Q: What surface of the target does the binder cover?

A: The target is an archaeal DUF2769 domain-containing protein, possibly just one domain of it. The binder, a nanobody, covers a patch of short helices and loops where hydrophobic and polar side chains mix. The structures and outcomes here all come from computation, and none has been checked by experiment.

Q: These are the sequences, each numbered sequentially, without antibody numbering.

Target: MNKGLESKVPFIVENITRCMCPGCPVQTGSQCVNEKLGKLDEVMKNVSEGKAPKPEDVPGVYCSSGIAMCSDLDPSQVCICGSCAVWRDHNLVNGKPVYYFCQNGKAQ

Starting binder: QVQLVESGGGLVQAGGTLKLSCAASGSISGIVEMAWYRQAPGKQRELVASIIGLGGTEYADSVKGRFTISKDNAENTLYLRMNSLKPEDTAVYYCKAAKPKGPDLEDYWGQGTQVTVSS

The predicted pose of the binder on its target:
């Protein structure tokens, strides 16, 4: 397995639950994101039973999963990744991309 | 402009239970974290519990297993259920909310509710 293709940020419950993207200005105006947030209680119920959610069901952790599937984000808004514990804990300031993972792809 | 109003404090005997509430109003869209802090007389304000992002919770070691933080998104209300209360839990309990301000977070605080635990 090529380590250069593996995610720098694991797609695991610890990172999913700490993600700040649901409140990020880039996403807060998106109808697509709002619909996913409306289903999120049900999605996260399965997480408590030991099952990881699918990336397409989580409106966040793009630093792990890559470019957002929702097409109605507003990247002209200011990204808040620099205030996120997941970003800090994985030293993403020194990676690529540094911000706007929802638009630029997963951390490498 | 987020307004936070705490309630539910009071006097309770050791071993008792209280439930604190924090109602959030105003410009509450985009809140990314809510938390309870407490400050006892002569002590520094300390984190009790927080709920962040998609439901990630953190607890101070001194309250783990006894306190439970939760949030009702429909009512925009944060709760702290406190079981097995001890005299050392006596403090003013404050609600905090954080939301984006530019690339950073801005904190909003309530005025606090007193919890007194007697022997």
């Amino acid at each position: 397995m090529n380590k250069g293709l593996e995610s720098k940020v694991p797609f695991i419950v610890e990172n999913i639950t700490r993600c700040m993207c649901p409140g990020c200005p880039v996403q807060t105006g998106s109808q697509c994101v709002n619909e996913k947030l409306g289903k999120l209680d049900e999605v996260m119920k399965n997480v408590s039973e030991g099952k990881a959610p699918k990336p397409e069901d989580v409106p966040g952790v793009y630093c792990s999963s890559g470019i957002a599937m929702c097409s109605d984000l507003d990247p002209s808004q200011v990204c808040i990744c620099g205030s996120c514990a997941v970003w800090r804990d994985h030293n993403l300031v020194n990676g690529k991309p540094v911000y706007y993972f929802c638009q630029n792809g997963k951390a490498q | 402009q987020v307004q936070l109003v705490e309630s539910g404090g009071g006097l309770v005997q050791a071993g008792g239970t209280l439930k604190l509430s924090c109602a959030a109003s105003g410009s509450i869209s985009g809140i990314v974290e809510m938390a309870w802090y407490r400050q006892a007389p002569g002590k520094q304000r300390e984190l009790v519990a927080s709920i962040i992002g998609l439901g990630g919770t953190e607890y101070a070691d001194s309250v783990k297993g006894r306190f439970t933080i939760s949030k009702d998104n429909a009512e925009n209300t944060l709760y702290l259920r406190m079981n097995s209360l001890k005299p050392e839990d006596t403090a003013v309990y404050y609600c905090k909310a954080a939301k984006p301000k530019g690339p950073d977070l801005e904190d909003y605080w309530g005025q606090g509710t007193q919890v007194t635990v007697s022997s």

Each step is compared with the template, the best design so far. Do G102Y and L105N together leave binding unchanged?

A: No, predicted binding goes down. In the binder's CDR3, G102 grazes target V78 and I80, while L105 rests against M20 and S83. The variant has no reliable pose. Added bulk or lost hydrophobic contact could be responsible, but the pair cannot separate them.

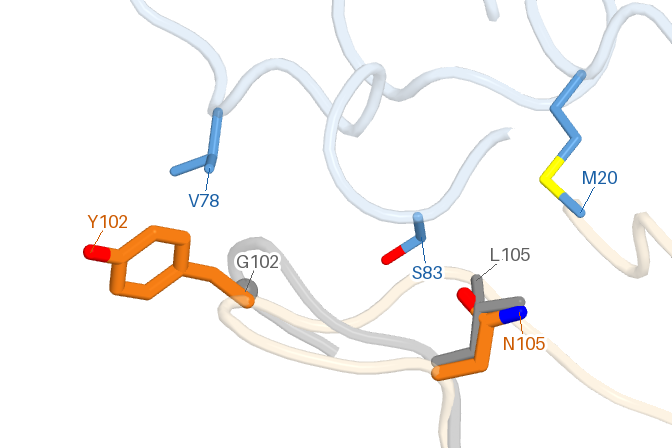
G102Y and L105N are overlaid on the template's pose near target M20, V78 and S83, with old side chains gray, new ones orange and target residues blue. Dashes in these pictures mark polar contacts in a single prediction; a bond that most other predictions lack is treated as absent in the text.

Q: Rate G56I as a modification to the binder.

A: Harmful to predicted binding. G56, in CDR2, forms a backbone hydrogen bond with target T17. With isoleucine, no convincing complex emerges, perhaps because a branched side chain crowds the closely paired backbones.

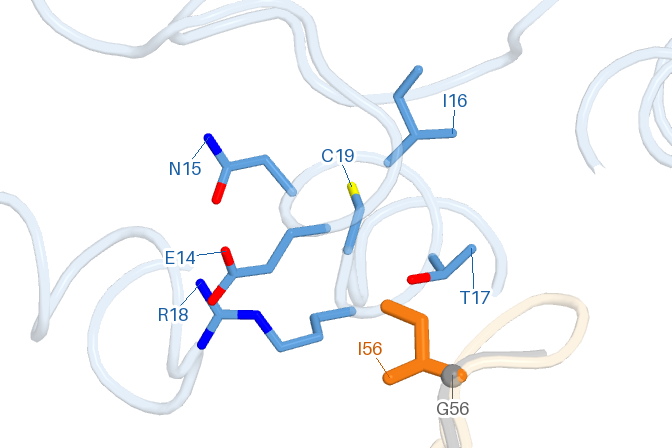
G56I is overlaid on the template's pose beside target I16, T17 and R18.

Q: Would P100W compromise the binder's hold?

A: Yes, the predicted hold weakens. This CDR3 proline lies against target P25 and I80, and tryptophan leaves the pose uncertain. A compact ring that also stiffens the loop probably fits better than a broad aromatic one.

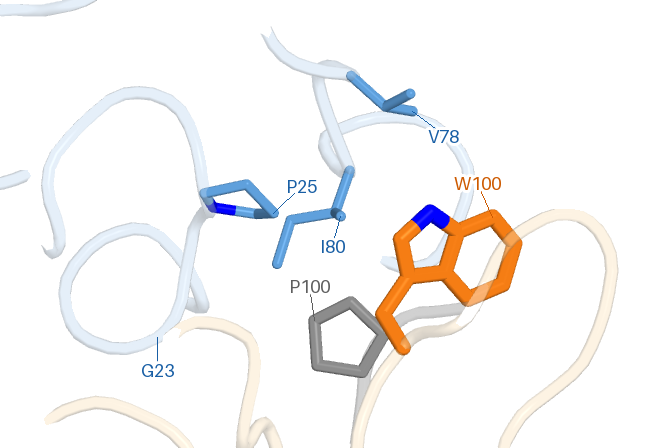
P100W is shown with target P25, V78 and I80.

Q: Claim: L105F and the template bind about equally. True or false?

A: False; the variant is predicted to bind worse. Leucine touches target M20 and S83, whereas phenylalanine yields no dependable placement. Both are hydrophobic, so shape seems to matter here.

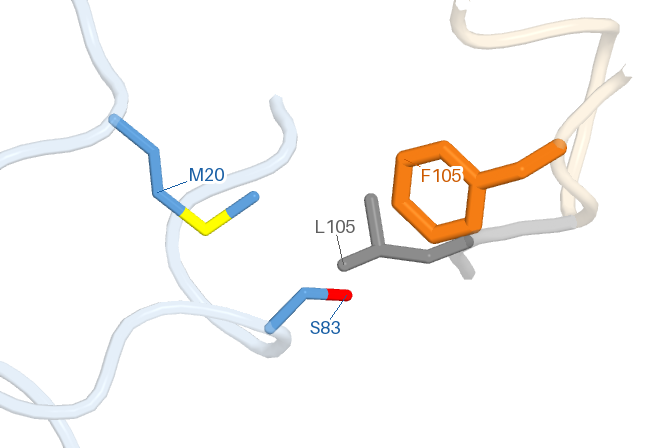
L105F is shown with target M20 and S83.

Q: Does combining L54I with L105F leave binding unchanged?

A: No, modelled binding falls. L54, in CDR2, nestles against target I16, P22 and L40, and its backbone bonds to T17. L105 again gives up its place against M20 and S83, and the pose is unresolved. Since L105F loses ground alone, this step says little about L54I.

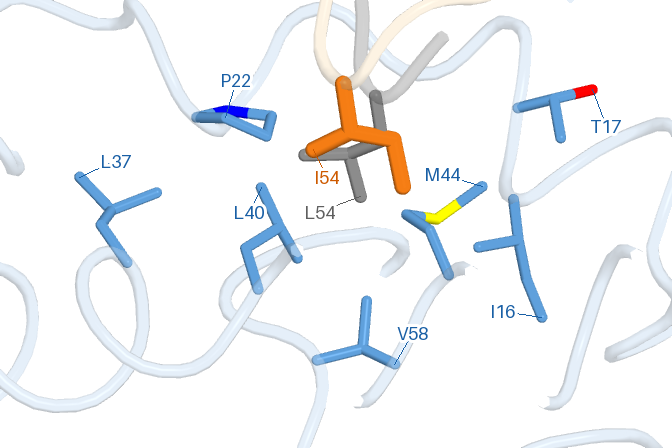
L54I is shown with target I16, T17, P22 and L40.

Q: How would you rate P103T?

A: Harmful, the predictions suggest. P103, in CDR3, leans on target V78 and hydrogen-bonds through its backbone to S83. Threonine gives no trustworthy pose. Proline may hold the loop in a shape that allows both contacts.

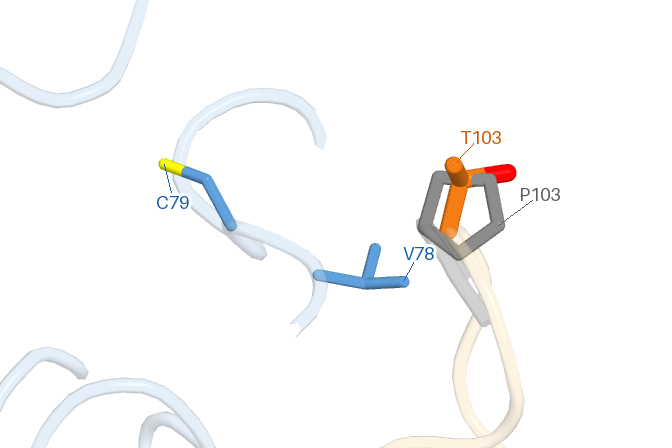
P103T is shown with target V78 and C79.

Q: Would I52L with G56A compromise the hold?

A: Unlikely; the hold is predicted to tighten, and this pair becomes the template. In CDR2, L52 touches target R18 as isoleucine does. A56 keeps the backbone bond to T17 and adds packing against T17 and R18. A methyl group plausibly fits where isoleucine is too large, although neither mutation can be credited alone.

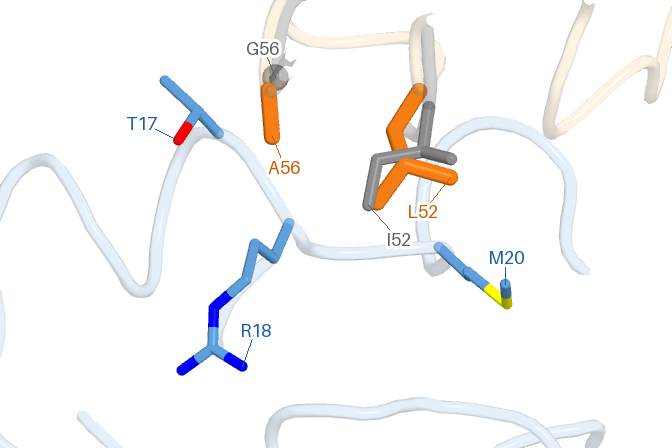
I52L and G56A are shown with target T17, R18 and M20.

Q: True or false: L54I alone binds about as well as this template?

A: False; its predicted binding is far worse. Leucine now contacts target I16, T17, P22 and L40, while isoleucine cannot be placed with confidence. They are isomers, so the likely trouble is isoleucine's branch next to the backbone.

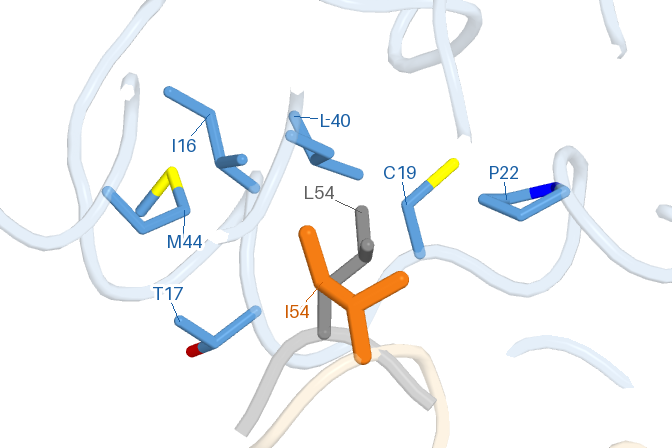
L54I is shown with target I16, T17, P22 and L40.

Q: Does L54Y leave binding unchanged?

A: No, computed binding drops sharply. Leucine's fit among target I16, T17, P22 and L40 gives way to an uncertain pose. A rigid ring tipped with a hydroxyl may be too bulky or polar for this largely hydrophobic pocket.

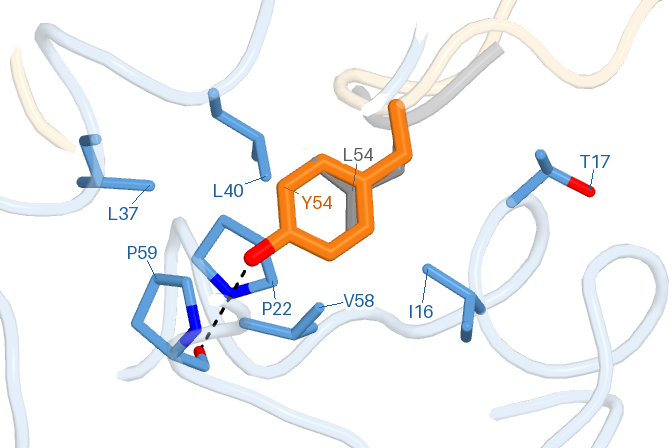
L54Y is shown with target I16, P22, L40 and V58.

Q: Rate G102F.

A: Very harmful to predicted binding. Glycine only skims target V78 and I80, yet phenylalanine leaves no credible pose. The ring may lack room, or the loop may need a backbone turn that glycine makes easily. Either would also fit the earlier variant containing G102Y.

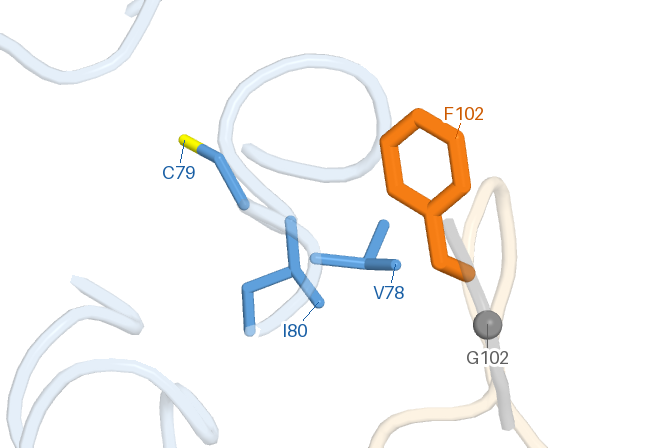
G102F is overlaid on the template's pose near target V78, C79 and I80.

Q: Would V32N compromise the hold?

A: Yes, severely, according to the model. V32, in CDR1, sits against target M20 and G23, and with asparagine the binder finds no settled position. That surface probably offers too few hydrogen-bond partners to make up for covering an amide.

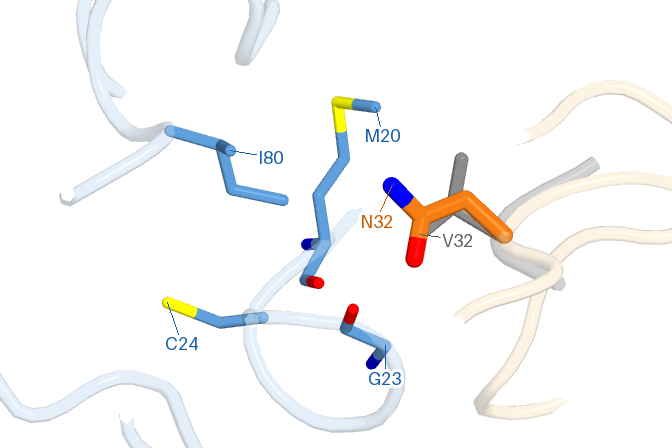
V32N is shown with target M20, G23 and I80.

Q: Claim: L54M and the template bind about equally.

A: False; the variant is predicted to bind better and becomes the template. Methionine keeps leucine's contacts with target I16, T17, P22 and L40 and also reaches C19 and V58. Its flexible, unbranched chain seems to follow the pocket in a way that isoleucine and tyrosine cannot.

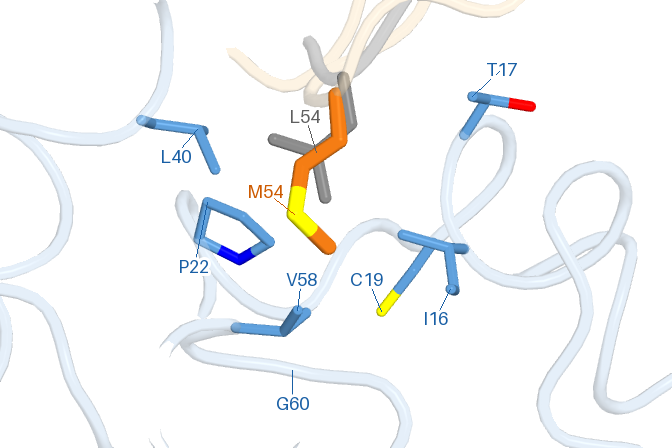
L54M is shown with target I16, C19, P22, L40 and V58.

Q: Does G55Q leave binding unchanged?

A: No, predicted binding declines, so glycine stays. Both residues at this CDR2 position form a backbone bond with target T17. Glutamine adds packing on T17 and M44 and a hydrogen bond to S48. The binder's M54 also gains a backbone bond to target C19 and contact with P59. These added contacts do not explain the decline.

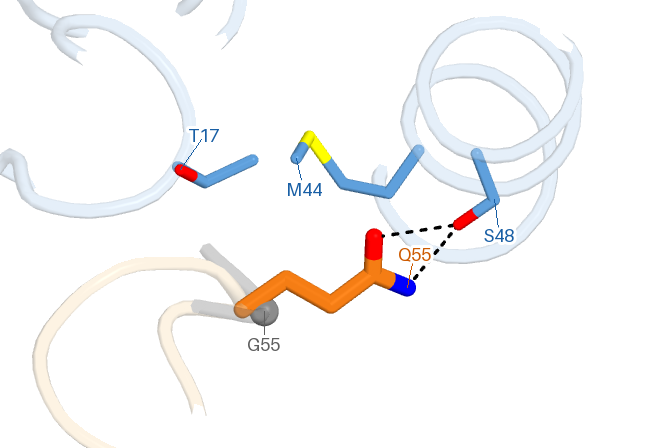
G55Q is shown with target T17, M44 and S48.

Q: What is your rating of S29R?

A: Beneficial to predicted binding, and it joins the template. Serine, in CDR1, hardly reaches target T28. Arginine lies against T28 and hydrogen-bonds to N34 and the backbone of P22. Its reach and hydrogen-bond donors appear to outweigh the loss of a bond between binder N73 and target D41.

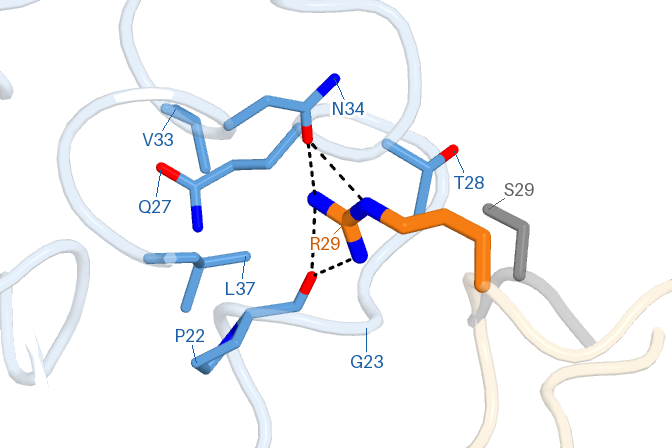
S29R is shown with target P22, T28 and N34.

Q: Would R29Y compromise the hold?

A: Yes, the modelled hold is much weaker. Arginine's bonds to target P22 and N34 and its packing on T28 disappear, and tyrosine makes no lasting contact. Size alone seems insufficient without a flexible chain that can deliver donors to both partners.

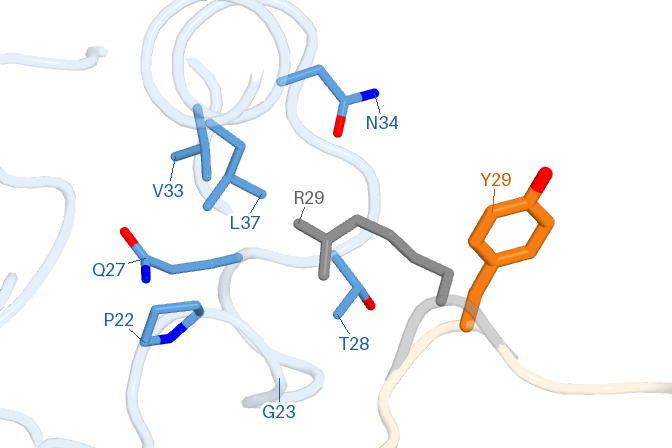
R29Y is shown with target P22, T28 and N34.

Q: True or false: L52N and the template bind about equally?

A: False; the variant is predicted to bind far worse. L52 by now only brushes target T17, yet asparagine leaves the whole pose in doubt. So light a contact does not account for this; a hydrophobic residue here may support the binder's own CDR2.

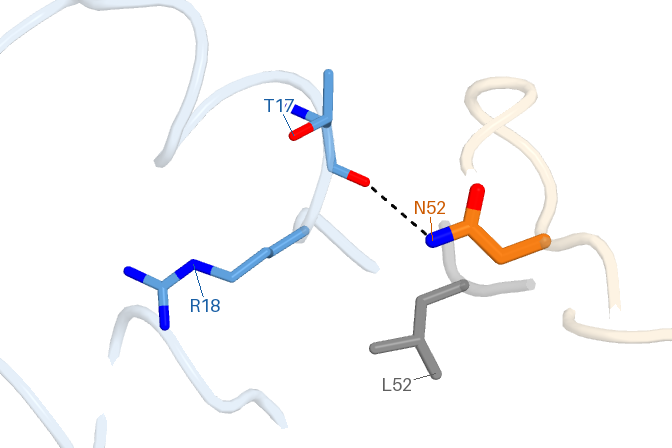
L52N is shown with target T17 and R18.

Q: Which design comes out best overall?

A: The one carrying S29R, I52L, L54M and G56A. It is predicted to bind far better than the start, with a confidently modelled interface.

Its sequence is: QVQLVESGGGLVQAGGTLKLSCAASGSIRGIVEMAWYRQAPGKQRELVASILGMGATEYADSVKGRFTISKDNAENTLYLRMNSLKPEDTAVYYCKAAKPKGPDLEDYWGQGTQVTVSS

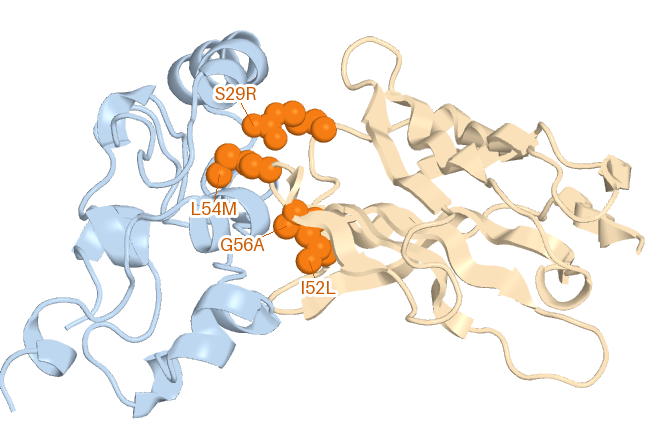
The whole final complex shows the target in pale blue and the binder in pale orange, with side chains that differ from the start as orange spheres.

Q: What does this target want from a binder?

A: In CDR2, the predictions favor a flexible hydrophobic chain at binder position 54, with methionine the best tried, to fill the pocket around target I16, C19, P22, L40 and V58. The backbone of binder residues 54 to 56 bonds to target T17, and small residues suit 55 and 56. Position 52 fares well with leucine or isoleucine.

In CDR1, they favor arginine at 29, bonding to target N34 and the P22 backbone, and hydrophobic valine at 32 against M20 and G23. In CDR3, they favor keeping P100 against target P25 and I80, P103 against V78 and S83, L105 against M20 and S83, and glycine at 102.

They disfavor the aromatic replacements tried at binder positions 29, 54, 100, 102 and 105, isoleucine at 54 or 56, asparagine at 32 or 52, threonine at 103, and glutamine at 55 despite its extra contacts.